# Refining a nanobody against a FlgD/Vpr Ig-like domain-containing protein

The target is a FlgD/Vpr Ig-like domain-containing protein from a candidate division KSB1 bacterium.

Target sequence: MRYQISEQGIVSLKIYNLLGQEVKLLLEKKQAPGVYSLKWNGMNNLGLSVPSGVYFLSIEVKNDKGVVFSQIKKMTLLR

Starting nanobody, numbered sequentially along the chain: QVQLVESGGGLVQPGRSLRLSCAASGYTISDKLVAWYRQAPGKQRELVASIYDADLTYYADSVKGRFTISRDNGKNTVYLQMNSLKPEDTAVYYCNVIPPDYWGQGTQVTVSS

Predicted complex (target, then binder):
Amino acid sequence: MRYQISEQGIVSLKIYNLLGQEVKLLLEKKQAPGVYSLKWNGMNNLGLSVPSGVYFLSIEVKNDKGVVFSQIKKMTLLR
Amino acid sequence: QVQLVESGGGLVQPGRSLRLSCAASGYTISDKLVAWYRQAPGKQRELVASIYDADLTYYADSVKGRFTISRDNGKNTVYLQMNSLKPEDTAVYYCNVIPPDYWGQGTQVTVSS
Repeated sequence: MRYQISEQGIVSLKIYNLLGQEVKLLLEKKQAPGVYSLKWNGMNNLGLSVPSGVYFLSIEVKNDKGVVFSQIKKMTLLR
Repeated sequence: QVQLVESGGGLVQPGRSLRLSCAASGYTISDKLVAWYRQAPGKQRELVASIYDADLTYYADSVKGRFTISRDNGKNTVYLQMNSLKPEDTAVYYCNVIPPDYWGQGTQVTVSS
């Protein structure tokens, strides 16, 4: 999974299902502007595999003024 | 200032229809996952419907065939068309957007004979 950060801040990457439920917190840390890659192994926060289907990568960047960037990307998990 | 504002709730008789609106201001929801939830007194909040785009929607079994979720990106608004309303549909209905995880204040729907 590829993502781009245009402004420095605390970046949160999460996986959601179609029901809007959080499946996985992939990353939450400060990142500088740039293009990044990250892999999701198809497991939830409890380390359990999730079913094949449609999932969403949520990208959120926060700084002292709040959320300055947010994006969602659709993806399909095949198992 | 980011706001989600629900509207369109009210008191109606069983079998009637209502259309709820979720209007966003301060950010664009056209590329977001948007959902309607409801919470009846003494019950947990439950998912009613969600939409990513016209071909990727979800409905709870209790509303399938009666409710339709839709999106008007030109108005930055998501709708819930509620047909054939039942007393069991009585609840506060909330709009939710991800990302980020934003919630509206809710709109009351009451279905009573």

Every structure and every effect on binding described here is a computational prediction, not a measurement.

## Step 1: Pro99 to Leu

Q: What happens when Pro99, in the nanobody's CDR3 loop, becomes Leu?

A: The substitution is predicted to weaken binding. Pro99 rests against target Ser58, Ser70, Gln71 and Ile72, all in strands. With Leu, the nanobody cannot be placed reliably, so its new contacts are unknown. Proline's compact ring restrains the backbone and may hold the loop in a shape that suits this surface. Pro99 stays.

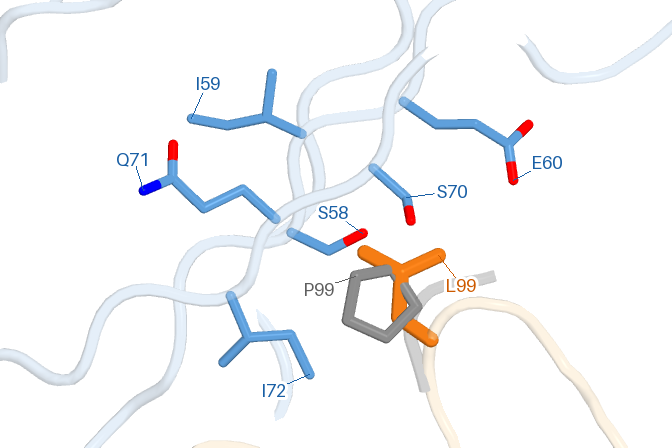
Pro99 to Leu, with the old side chain in gray, the new one in orange and target residues, including Ser58, Ser70, Gln71 and Ile72, in blue. These views use one predicted model apiece and draw its polar contacts as dashes; some don't hold up in repeat predictions, and the text doesn't count them.

## Step 2: Leu56 to Ile

Q: How does the design respond to Leu56 to Ile in CDR2?

A: Predicted binding weakens, and Leu is kept. It lies against a hydrophobic patch formed by target Leu18, Val54 and Phe56, whereas the Ile variant yields no trustworthy arrangement of the complex. Ile is just as large but branches closer to the backbone, which suggests that shape matters here as well as hydrophobicity.

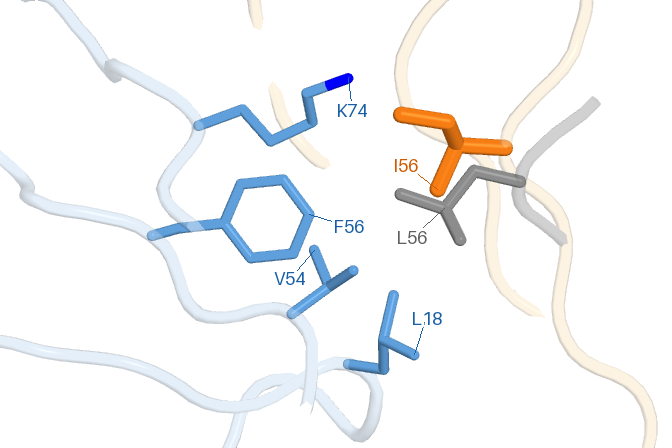
Leu56 to Ile, with target Leu18, Val54, Phe56 and Lys74.

## Step 3: Pro99 to Trp

Q: What does Pro99 to Trp do in CDR3?

A: It is predicted to weaken binding relative to the starting design. Proline's fit against the target strands gives way to an uncertain placement. Both Leu and Trp add bulk and free the backbone, and either effect could be responsible. Pro99 is retained.

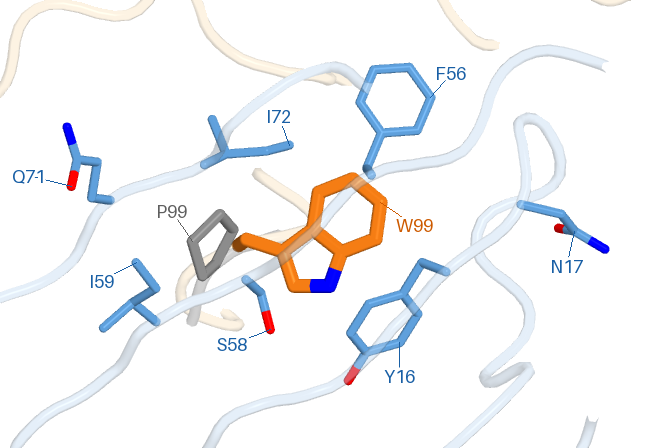
Pro99 to Trp, with target residues including Tyr16, Phe56, Ser58 and Ile72.

## Step 4: Tyr58 to Ala

Q: What follows when the nanobody's Tyr58, in CDR2, becomes Ala?

A: Predicted binding is about the same. Tyr58 contacts target Leu18 and Leu19, while Ala reaches only Leu18. Elsewhere, nanobody Leu56 gains contact with target Lys74, and nanobody Leu33 loses target Leu18. The aromatic ring appears dispensable, but the starting sequence remains the best design so far.

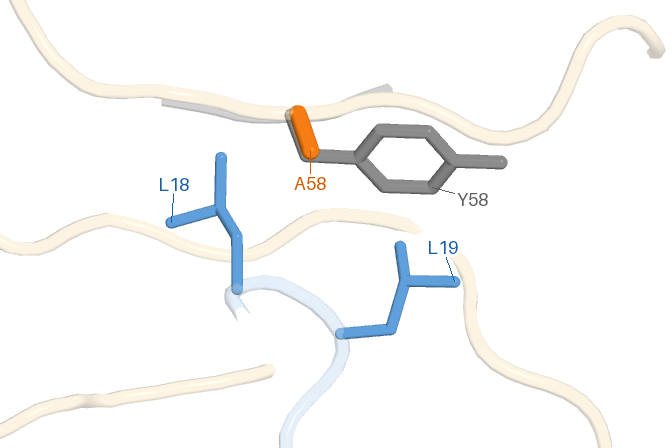
Tyr58 to Ala, with target Leu18 and Leu19.

## Step 5: Ile98 to Phe

Q: How does Ile98 to Phe, in CDR3, affect the design?

A: Binding is expected to weaken. Ile98 sits against target Tyr16 and Gly20, and the Phe variant has no dependable bound structure to compare. A rigid aromatic ring may fit this spot less well than a smaller, branched aliphatic chain. Ile98 stays.

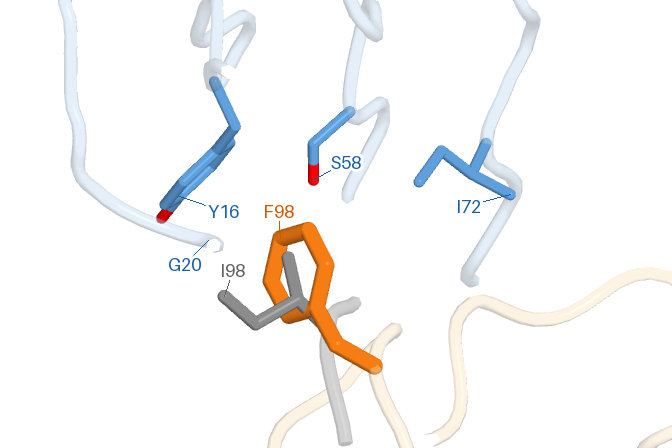
Ile98 to Phe, with target Tyr16, Gly20, Ser58 and Ile72.

## Step 6: Tyr52 to Leu

Q: What is the effect of Tyr52 to Leu in CDR2?

A: This substitution is predicted to weaken binding and is dropped. Tyr52 meets target Phe56 and Lys74; with Leu, the way the two proteins meet is uncertain. A broad aromatic face can lie against both another ring and the long hydrocarbon stem of a lysine, a role that Leu probably fills less well.

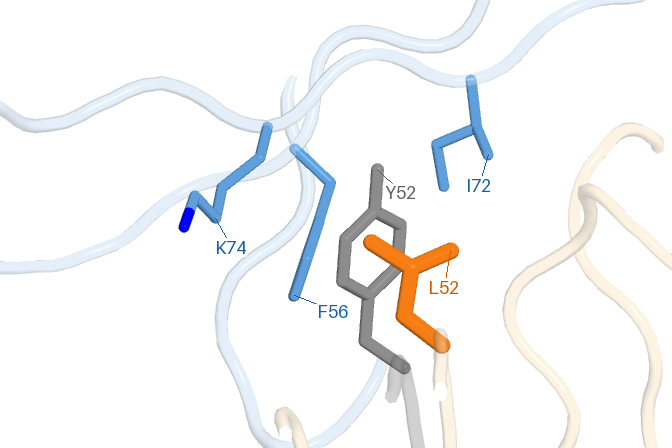
Tyr52 to Leu, with target Phe56, Ile72 and Lys74.

## Step 7: Thr57 to Asp

Q: Where does Thr57 to Asp, in CDR2, leave the design?

A: Predicted binding is weaker, so Thr remains. Thr57 only grazes target Leu18, and the Asp variant cannot be positioned with confidence, so the contacts do not explain the result. One possibility is that Thr, which favors an extended backbone, helps position its neighbors in the nanobody.

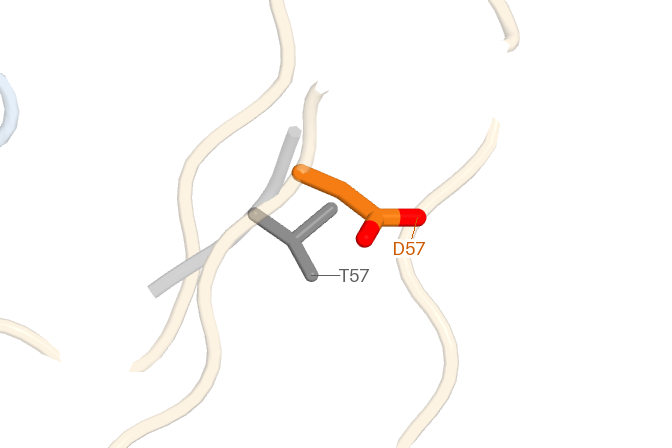
Thr57 to Asp, with no target residue close enough to be drawn.

## Step 8: Val34 to Ala

Q: What happens when Val34, in CDR1, becomes Ala?

A: The substitution is predicted to strengthen binding, making this the best design so far. Neither residue has a steady contact with the target, but contacts appear elsewhere. Nanobody Lys32 meets target Ser70, nanobody Tyr52 meets target Ile72, and the backbone of nanobody Pro99 forms a hydrogen bond to target Ser70. The smaller side chain may let the loops settle differently against that strand.

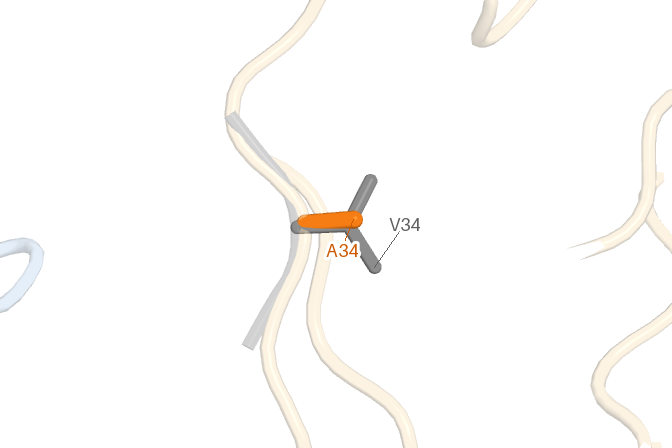
Val34 to Ala, with no target residue near enough to be shown.

## Step 9: Asp101 to Arg

Q: With Ala34 in place, what does Asp101 to Arg do in CDR3?

A: It is predicted to strengthen binding greatly, and Arg101 is carried forward. Asp has no lasting target contact, whereas Arg forms a hydrogen bond to the backbone of target Gly20. Nanobody Pro99 meanwhile loses its packing against target Ser70. Arg is long and can donate hydrogen bonds to a backbone carbonyl, which plausibly explains the gain, though the reversal of charge may also contribute.

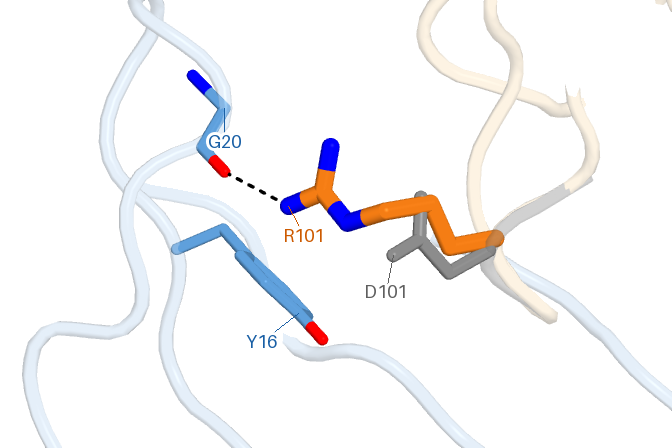
Asp101 to Arg, with target Tyr16 and Gly20.

## Step 10: Lys32 to Arg

Q: How does the design fare with Lys32 to Arg in CDR1?

A: Predicted binding strengthens. Lys simply leans against target Ser70, while Arg forms hydrogen bonds to both its backbone and its side chain. Nanobody Pro100 also gains contact with that serine. Since the charge is unchanged, the benefit probably comes from Arg's forked tip, which offers donors in several directions. Arg32 joins Ala34 and Arg101 in the best design so far.

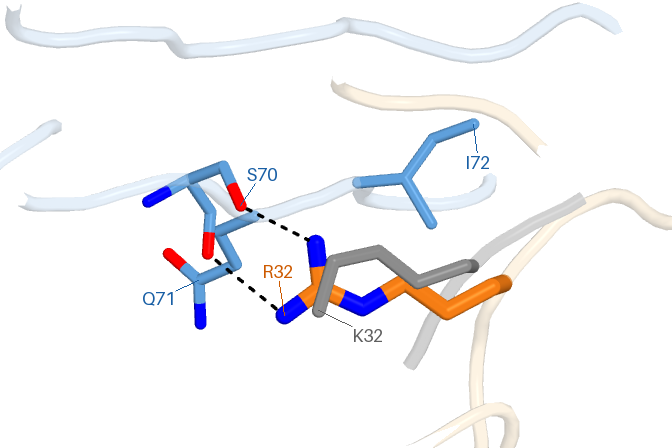
Lys32 to Arg, with target Ser70, Gln71 and Ile72.

## Step 11: Asp31 to Glu

Q: What comes of Asp31 to Glu in CDR1?

A: Predicted binding is essentially unchanged, and Asp31 stays. Both side chains merely brush target Ile72. Glu keeps the negative charge and adds one carbon of reach, but it apparently finds no new partner at this edge of the interface.

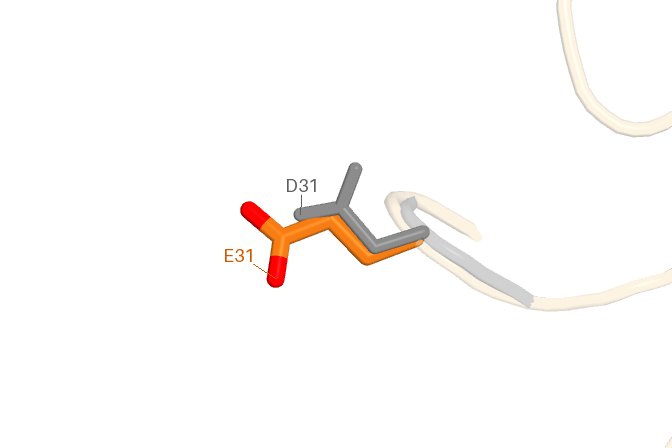
Asp31 to Glu, with no target residue within drawing range.

## Step 12: Leu33 to Phe

Q: What happens when Leu33, in CDR1, becomes Phe?

A: The substitution is predicted to weaken binding, so Leu stays. Leu33 contacts target Leu18, and Phe adds target Gly20 and Phe56. Nanobody Tyr37 and Tyr52 gain hydrogen bonds to the backbones of target Leu19 and Ile72, respectively, and Tyr52 also reaches target Lys73. However, nanobody Tyr58 loses target Leu18, and nanobody Pro100 loses target Ser70.

The larger ring may shift the interface into a less favorable fit, although the contacts alone do not settle this. Added contacts need not mean stronger predicted binding.

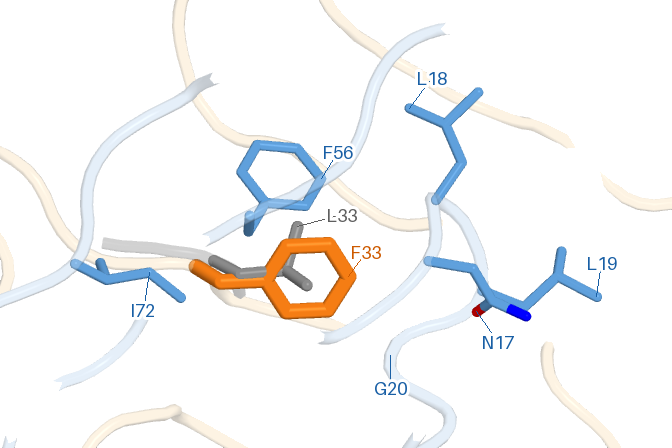
Leu33 to Phe, with target residues including Leu18, Gly20 and Phe56.

## Step 13: Ile98 to Glu

Q: How does the design respond to Ile98 to Glu in CDR3?

A: Binding is predicted to weaken sharply, and Ile is kept. In the best design so far, Ile98 rests against target Tyr16. Glu only skims target Tyr16, Gly20 and Ile72, and nanobody Leu33 loses target Leu18. The likely cost is trading hydrophobic packing for a charge in largely nonpolar surroundings. Taken with the Phe result, this suggests that both shape and polarity matter here.

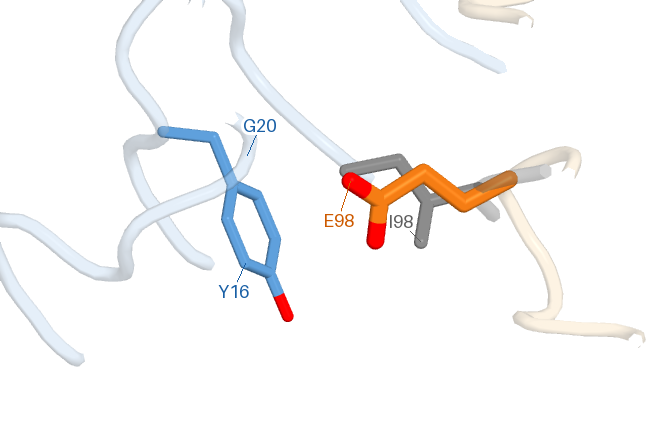
Ile98 to Glu, with target Tyr16 and Gly20.

## Step 14: Tyr58 to Gly

Q: What is the effect of Tyr58 to Gly in CDR2?

A: Weaker binding is predicted, so Tyr58 remains. Its packing against target Leu18 and Leu19 fades to a faint touch with Gly, although nanobody Leu33 gains target Phe56. Ala was tolerated here, albeit in the starting design. A methyl group may therefore supply enough contact, while Gly removes even that and loosens the backbone.

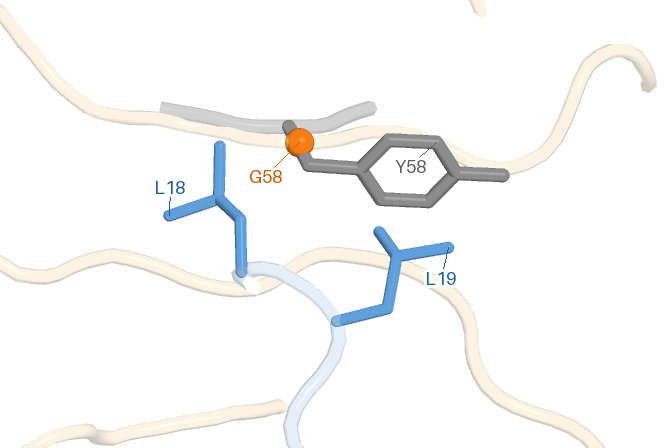
Tyr58 to Gly, with target Leu18 and Leu19.

## Step 15: Thr57 to Pro

Q: What follows from Thr57 to Pro in CDR2?

A: It is predicted to weaken binding greatly and is not kept. Thr's marginal contact with target Leu18 disappears, nanobody Leu33 trades target Leu18 for Phe56, and nanobody Pro100 loses target Ser70. Nanobody Tyr37 gains a hydrogen bond to the backbone of target Leu19, and nanobody Tyr52 gains target Ile72. These scattered changes suggest that Pro distorts CDR2 and shifts the interface. As with Asp, the result fits a structural role for Thr57.

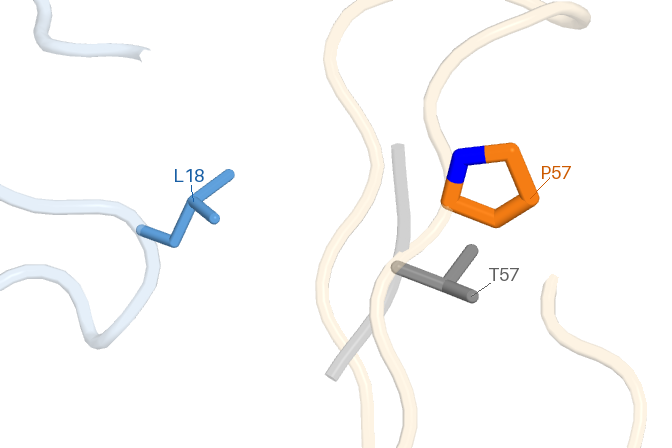
Thr57 to Pro, with target Leu18.

## Step 16: Ala54 to Pro

Q: What does Ala54 to Pro do in CDR2?

A: Predicted binding stays about level, and Ala54 is retained. Neither residue makes steady contact with the target. This part of the loop presumably accommodates proline's restricted backbone, so the cost of a proline seems to depend on exactly where it sits.

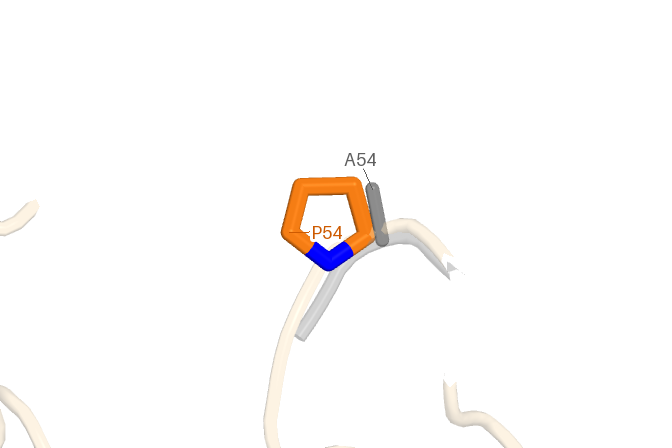
Ala54 to Pro, with no target residue close enough to appear.

## The resulting design

The best design overall is the one from step 10, carrying Val34 to Ala, Asp101 to Arg and Lys32 to Arg. It is predicted to bind far more strongly than the starting nanobody, and its interface is modelled with confidence.

Final sequence: QVQLVESGGGLVQPGRSLRLSCAASGYTISDRLAAWYRQAPGKQRELVASIYDADLTYYADSVKGRFTISRDNGKNTVYLQMNSLKPEDTAVYYCNVIPPRYWGQGTQVTVSS

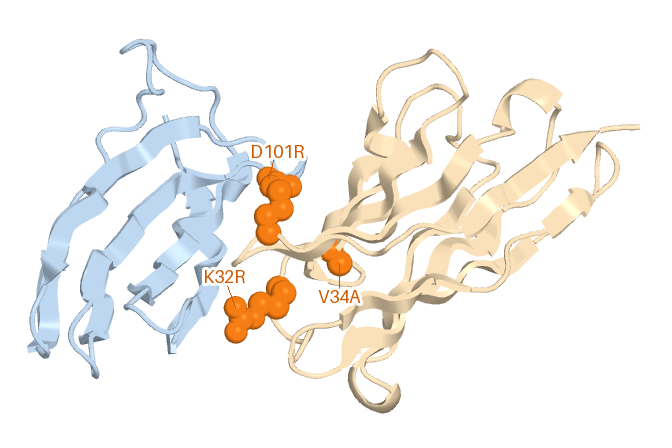
The whole final complex, with the target in pale blue, the nanobody in pale orange and the side chains that differ from the start as orange spheres.

## What this target wants from a binder

The predictions favor closely fitted nonpolar contacts over the target's hydrophobic patch. Nanobody Leu33, Leu47, Leu56 and Tyr58 together cover target Leu18, Leu19 and Val54, while nanobody Ser50 forms a hydrogen bond to the backbone of target Leu18. The aromatic Tyr52 of the nanobody suits target Phe56 and Lys74, and its aliphatic Ile98 suits target Tyr16. In CDR3, the compact Pro99 lies across target Ser58, Glu60, Gln71 and Ile72, with nanobody Pro100 beside it on target Glu60, Val67 and Ser70.

Around this packing, the predictions favor long hydrogen-bond donors: Arg32 for target Ser70 and Arg101 for the backbone of target Gly20. They also favor a small Ala at nanobody position 34 and Thr at 57, both probably acting through loop shape.

In the nanobody, the predictions argue against extra bulk at positions 33, 98 and 99, a negative charge at 98, Asp or Pro at 57, Ile at 56 and Leu at 52. Position 58 appears able to spare its ring, but stripping it down to Gly is predicted to weaken binding.